# Point mutations in a minibinder against an Asgard glycosyl transferase domain protein

The target is a glycosyl transferase family 28 C-terminal domain-containing protein from the Asgard group.

Target sequence: METPFRENSWSSIWRSITLIFVTVGTAHFDPLIQKMDELSKTGELNESIIGQIGRGTYIPKYFRYFRFLKHLNRAYDKASVIVSTGGAGTTMECVTRGLKLVVIENTTLMEGHQAQLLREMEKRGHLIWCKNLDKIAASIEEAKKKTFTKFTTDDNLATKYIRELLENQQH

Starting binder, the first template: NMREILKKILTILVIFYLSRHTASKAKIRKMQKEVENLIDELAREGHKDIAKNLKILVKIHFKNILNQ

Modelled complex:
């Protein structure tokens, strides 16, 4: 992939094609991006990747990427699997839609309430929590075969308000 | 920053919802206090309108779920 991915790049993707969406949000986690680049180079995943690399410094050579887009709904719609670093915003968007979510553990950032949320969501079958980058390809393949239930919540003025604020801040 | 504070508040509100039938009163009070402190932090960082709205909505969130 030679050019950055942009909002208008979606028109070049065939309607019936799916992809793996890897995202570090607006933060950075270069080891994940490097690992996904290696897997893309070898063809092990046998599927195209689009990546959100945030503020990372490693630039993938074997998949298209972006740092920030106004709307991520097309990435979510095209994804056969989403690979994330476990931020609450991305987690909630994926689990409420029943998307196939693999979260890669970053032990430096995975403390307190964030780890609690991921543990509860994993226990309920809403995501796969991959604890080791060396197992990310296996976790992605497991996610493709698994059925993910939607997380539903019926009381949510506060959580809806926060989710809308977080969504608007990606602009 | 506002985004990180909002993510923390969201996480706690969802954890409370998920544990609403098993959490002790002391744990619930601790979660409420943590959220209130984070909302106060939003106000101190200049996000006073958001903090005001969240104070109202969060009180409703805890009250409605505990009354179910």

All structures and effects described here are model predictions, and none has been checked by experiment.

## Helix 3 and the C-terminal end of helix 1

The first mutant has aspartate in place of Leu54, a residue on binder helix 3 that rests against target Tyr161 and Ile162. Predicted affinity falls sharply. The model finds no reliable bound arrangement, probably because burying a charge against these hydrophobic side chains is costly.

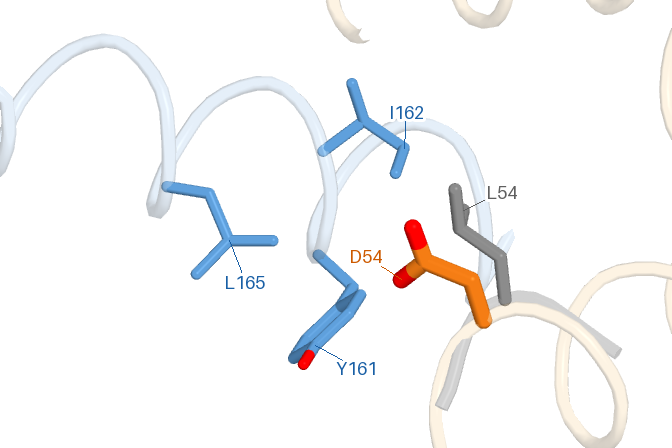
Aspartate (orange) in place of binder Leu54 (gray), with target Tyr161, Ile162 and Leu165 in blue. Throughout, dashed lines are the polar contacts of just the one model drawn; the text follows the consensus of the predictions, so the two can differ.

On helix 1, aspartate goes in place of Leu18, which contacts target Glu120, Arg124 and Phe151 and hydrogen-bonds to Arg124 through its backbone. By the model, this mutant is far less likely to bind. Its placement is uncertain; lost nonpolar packing and repulsion from Glu120 may outweigh any attraction to Arg124.

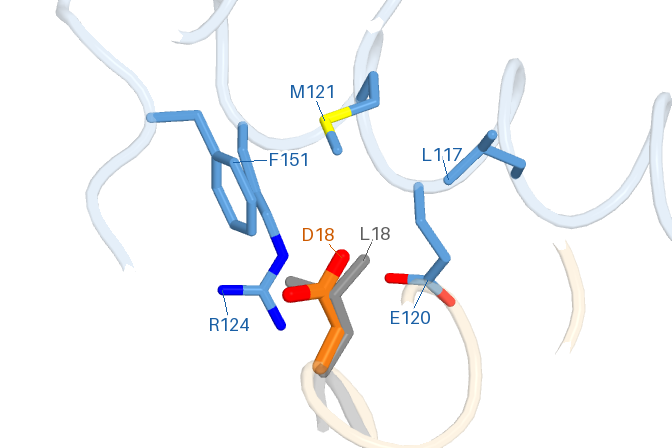
Aspartate in place of Leu18, overlaid on the template's pose beside target Glu120, Arg124 and Phe151.

Tyrosine in place of Lys48 alters a helix 3 residue with no persistent target contact. Predicted affinity is essentially unchanged, and the template keeps lysine. The tyrosine also stays clear of the target, which likely explains the indifference.

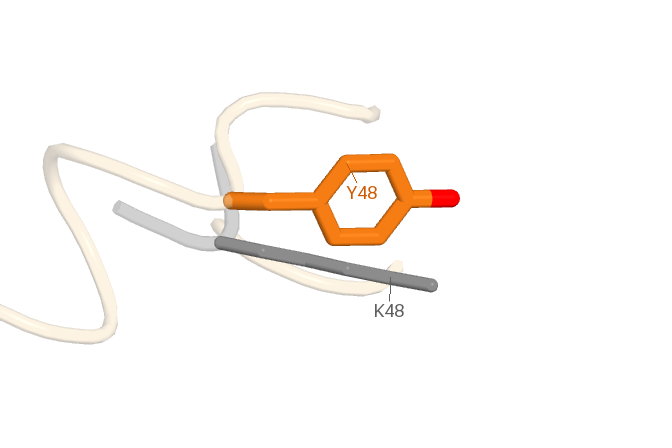
Tyrosine in place of Lys48, with no target residue near enough to draw.

Binder Asn53 lies against target Tyr161 and hydrogen-bonds to it. Phenylalanine in its place is computed to be unfavorable. The new ring still touches Tyr161, without the hydrogen bond, and a rigid hydrophobic group may suit this position less well than a polar one.

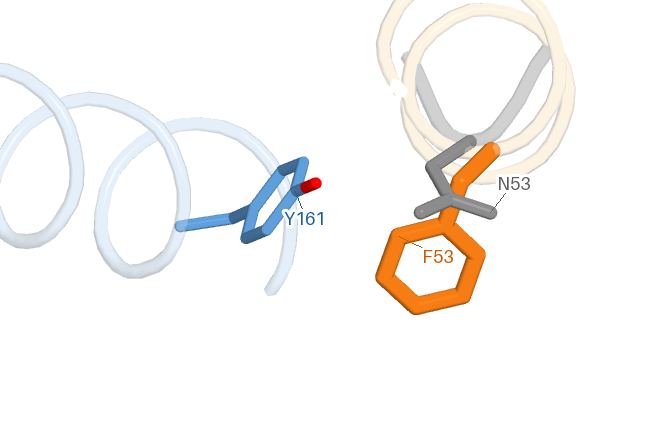
Phenylalanine in place of Asn53, next to target Tyr161.

## Along the face of helix 1

The next mutant carries proline in place of Val14, which nestles among target Met92, Leu117 and Phe151. It is predicted to bind much more weakly. No dependable complex emerges, plausibly because proline, lacking an amide hydrogen, disrupts the helix that supplies much of the interface.

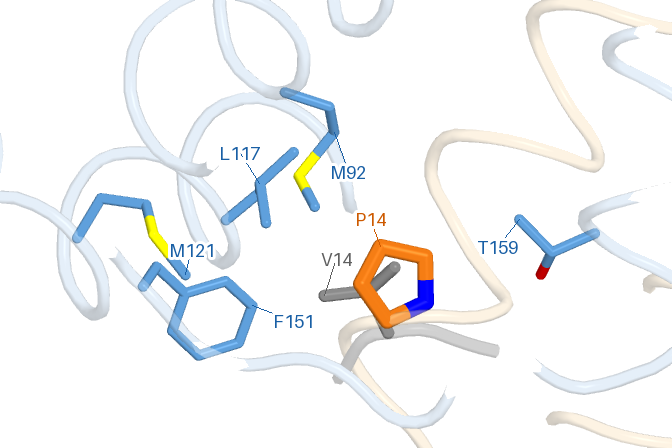
Proline in place of Val14, among target Met92, Leu117 and Phe151.

Near the binder's N-terminus, glutamate is put in place of Arg3, which touches target Leu166 and hydrogen-bonds to its backbone. The mutation is computed to be neutral and is not retained. Glu3 bonds to target Thr26 instead, while binder Glu34 gains packing against target His113, so the new contacts may offset the old.

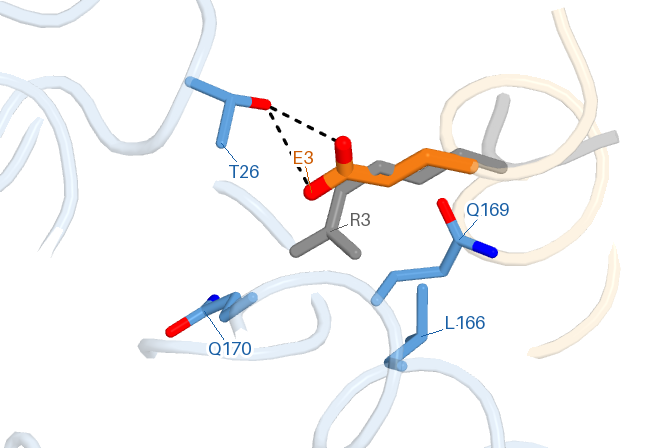
Glutamate in place of Arg3, with target Thr26 and Leu166.

Proline in place of Tyr17 exchanges a ring that lies on target Phe151 and Thr153. Predicted affinity falls. Pro17 makes no lasting contact, binder Leu10 leaves target Ala88, and binder Thr11 leaves target His113 and Leu117. These distant losses suggest that the helix shifts in addition to losing the ring.

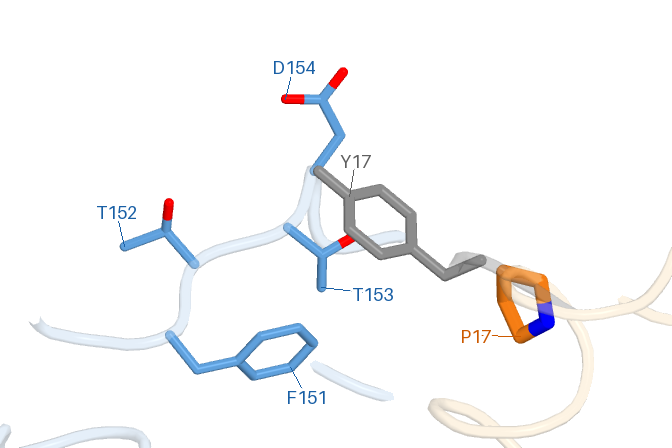
Proline in place of Tyr17, beside the target loop from Phe151 to Asp154.

## The surfaces around target Tyr161 and Phe151

Phenylalanine in place of Leu54 presents a larger hydrophobic group to target Tyr161 and Ile162, the leucine's partners. The mutant is predicted to bind more weakly. Those contacts persist, but binder Leu13 parts from target Thr159, hinting that the ring nudges the neighbouring helix. Taken with the aspartate mutant, this suggests that both shape and hydrophobicity matter here.

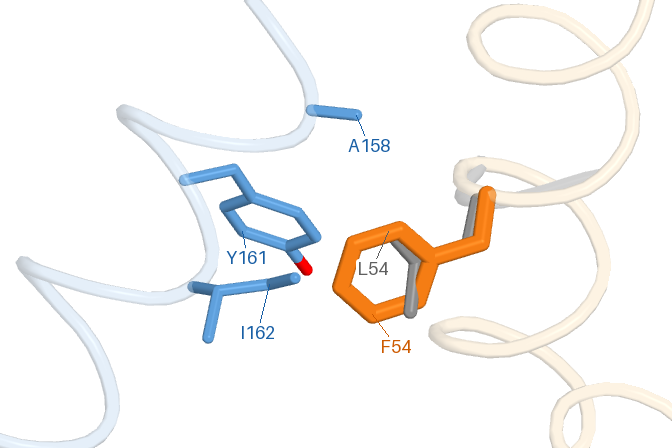
Phenylalanine in place of Leu54, against target Ala158, Tyr161 and Ile162.

Another mutant has tryptophan in place of Leu18, in the space bounded by target Glu120, Arg124 and Phe151. It is computed to be strongly unfavorable. The model cannot settle on a binding mode, and the indole is probably too large for a site that accommodates leucine.

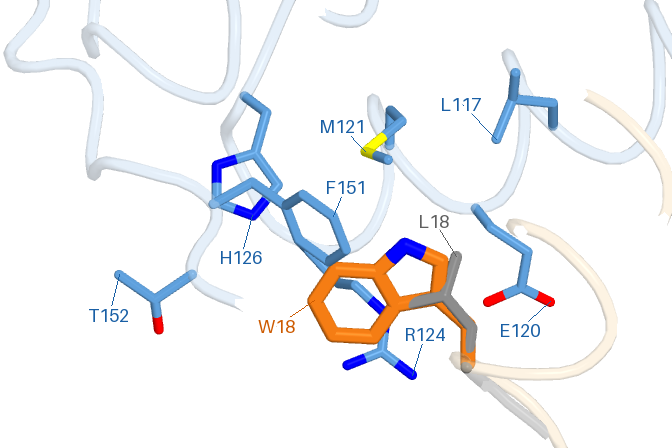
Tryptophan in place of Leu18, overlaid on the template's pose near target Glu120, Arg124 and Phe151.

Histidine in place of Tyr17 offers a smaller ring where tyrosine meets target Phe151 and Thr153. By the model, binding is about as likely as before, and tyrosine stays. His17 loses Thr153 but holds Phe151, which may be the more important partner.

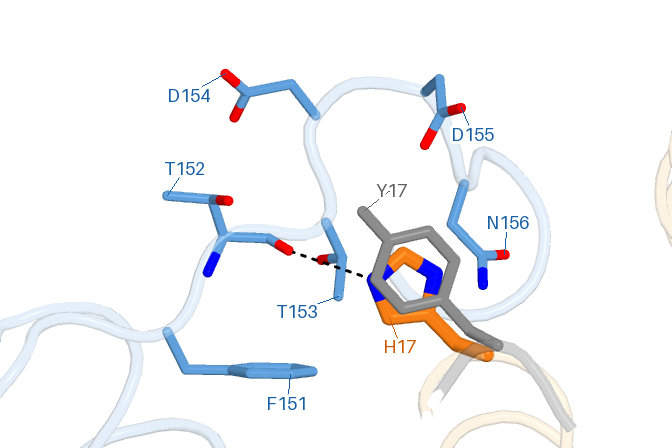
Histidine in place of Tyr17, along the target loop from Phe151 to Asn156.

With threonine in place of Tyr17, a short branched side chain faces the same target residues. This mutant is less likely to bind, by the model. Thr17 only grazes Thr153 and does not reach Phe151. Across proline, histidine and threonine, the simplest reading is that position 17 needs a ring against Phe151.

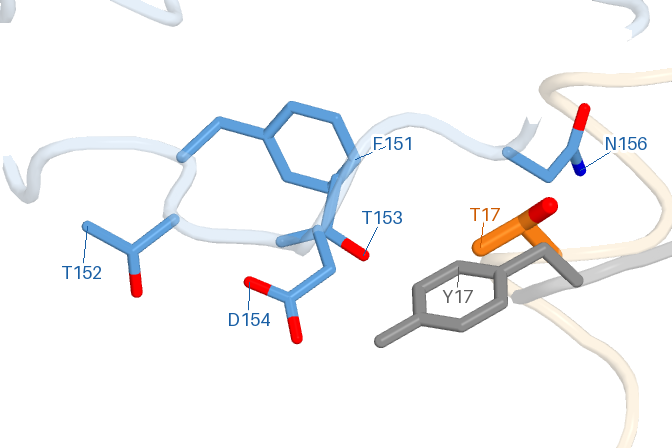
Threonine in place of Tyr17, near target Phe151 and Thr153.

Tryptophan in place of Val14 enlarges the residue that contacts target Met92, Leu117 and Phe151. Predicted affinity falls. Of these partners Trp14 keeps only Met92; binder Leu10 also loses target Ala88, although binder Leu18 gains target Met121. The bulky ring seems to change how helix 1 is seated.

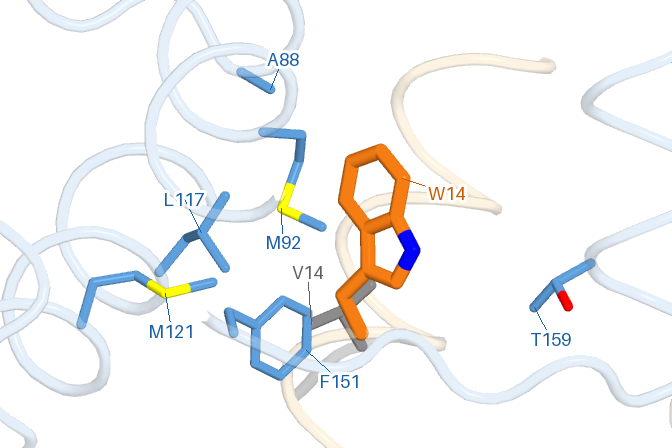
Tryptophan in place of Val14, with target Met92, Leu117, Met121 and Phe151.

## The flanks of the hydrophobic face

Lysine goes in place of Ser19, a helix 1 residue that makes no stable contact with the target. The mutant is predicted to bind more tightly and becomes the template. Lys19 lies along target Glu120 and forms a salt bridge with it, so its length and charge probably account for the gain. Binder Arg3 also acquires a hydrogen bond to the backbone of target Asn168.

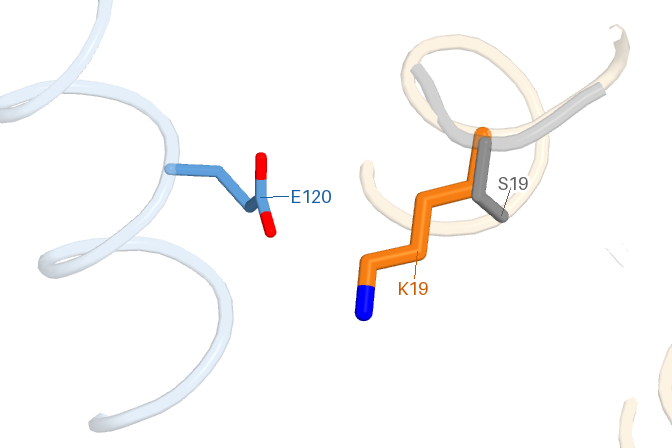
Lysine in place of Ser19, beside target Glu120.

On this template, lysine in place of Asn53 revisits the residue that touches and hydrogen-bonds to target Tyr161. Predicted affinity rises, and Lys53 is carried forward with Lys19. The lysine rests on Tyr161 without a hydrogen bond, so losing that bond is unlikely to explain the phenylalanine result alone. A flexible chain may cover the ring while leaving its charged tip in water. Binder Arg3 also moves from target Leu166 and Asn168 to Gln169 and Gln170, and the contacts do not settle the cause.

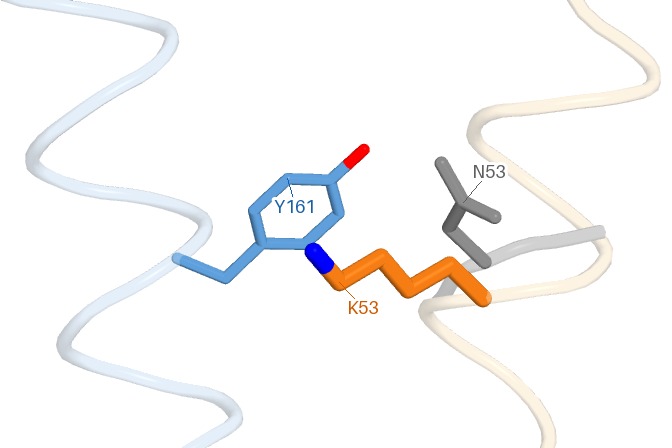
Lysine in place of Asn53, next to target Tyr161.

Leucine in place of Lys19 puts a nonpolar side chain where the template pairs with target Glu120. The model predicts much weaker binding, and lysine is kept. Leu19 still touches Glu120 but cannot form the salt bridge, which points to charge as the useful property here. Meanwhile the hydrogen bond from binder Arg3 returns from the backbone of target Gln170 to that of Leu166.

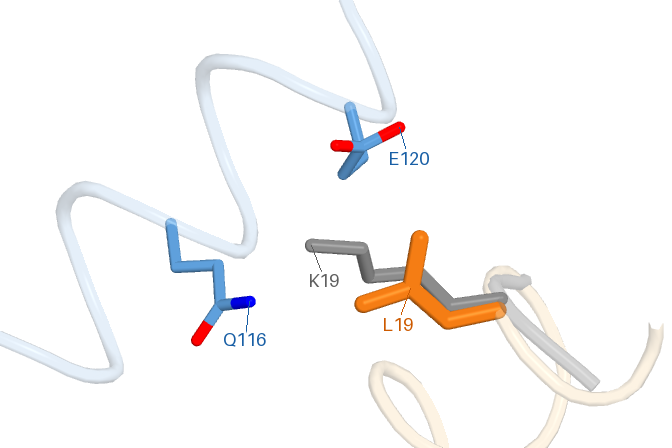
Leucine in place of Lys19, with target Gln116 and Glu120.

Aspartate in place of Lys7 reverses the charge of a helix 1 residue that leans on target Leu166. The mutation is computed to be favorable and joins the template. Asp7 sits against target Gly87 and Ala88 and hydrogen-bonds to the backbone of Ala88 and Gly89. These residues begin a target helix, whose free amide groups and dipole are expected to suit a carboxylate. This capping apparently outweighs the packing that binder Leu10, Leu13 and Leu18 lose with target Met92, Thr159 and Met121, respectively.

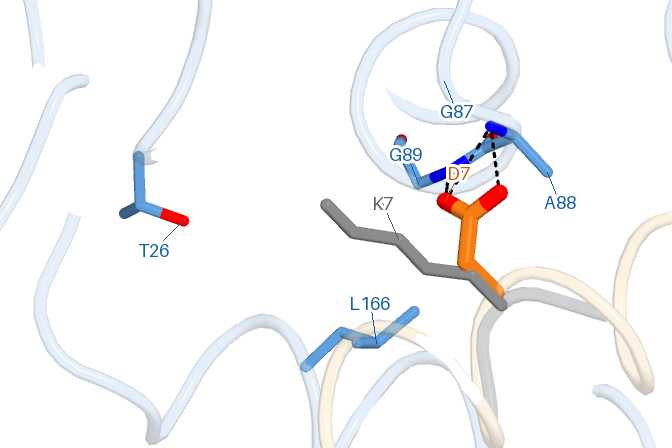
Aspartate in place of Lys7, with target Gly87, Ala88, Gly89 and Leu166.

Leucine in place of Ile15 moves the branch point of a side chain touching target His113, Gln116 and Leu117. Predicted affinity holds roughly level, so isoleucine remains. Leu15 gives up Leu117 while binder Leu18 regains target Met121, perhaps an even exchange.

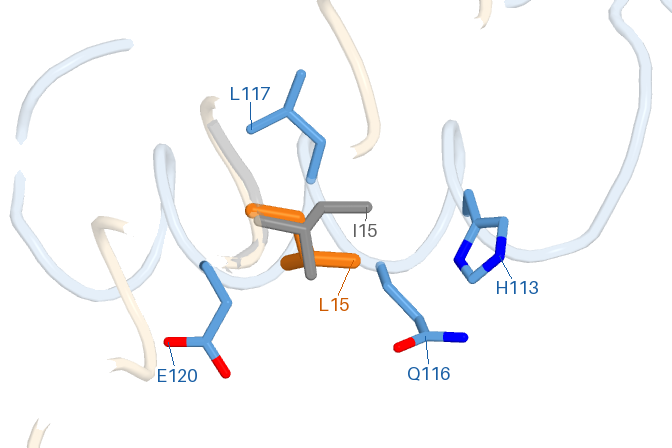
Leucine in place of Ile15, near target His113, Gln116 and Leu117.

## The interface as a whole

The best design combines aspartate in place of Lys7, lysine in place of Ser19 and lysine in place of Asn53. By the model, it is far more likely to bind than the starting binder, and its interface is predicted with confidence.

Final sequence: NMREILDKILTILVIFYLKRHTASKAKIRKMQKEVENLIDELAREGHKDIAKKLKILVKIHFKNILNQ

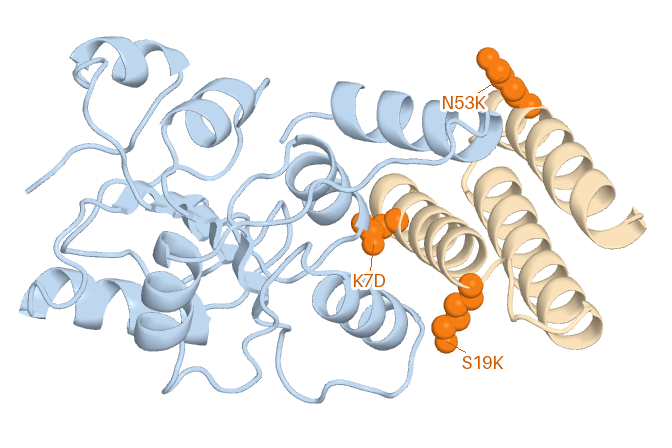
The final complex, with the target in pale blue, the binder in pale orange, and binder Asp7, Lys19 and Lys53 as orange spheres.

The predictions favor a hydrophobic face built from binder helices 1 and 3, with aliphatic side chains of moderate size: valine at 14 against target Met92 and Leu117, leucine at 18 against Arg124 and Phe151, and leucine at 54 against Tyr161 and Ile162. Position 17 prefers a ring, tyrosine or histidine, on target Phe151, and position 15 accepts isoleucine or leucine. Binder Leu6, Leu10 and Leu57 extend this face in the model, although no mutant tests them.

Around that face, the model favors specifically placed charges: aspartate at 7 for the backbone of target Ala88 and Gly89, lysine at 19 for Glu120, and lysine at 53 alongside Tyr161. Binder positions 3 and 48 tolerate the mutations tried. The predictions argue against proline at 14 or 17, aspartate at 18 or 54, and bulky aromatic residues at 14, 18, 53 or 54, as well as against removing the ring at 17 or the positive charge at 19.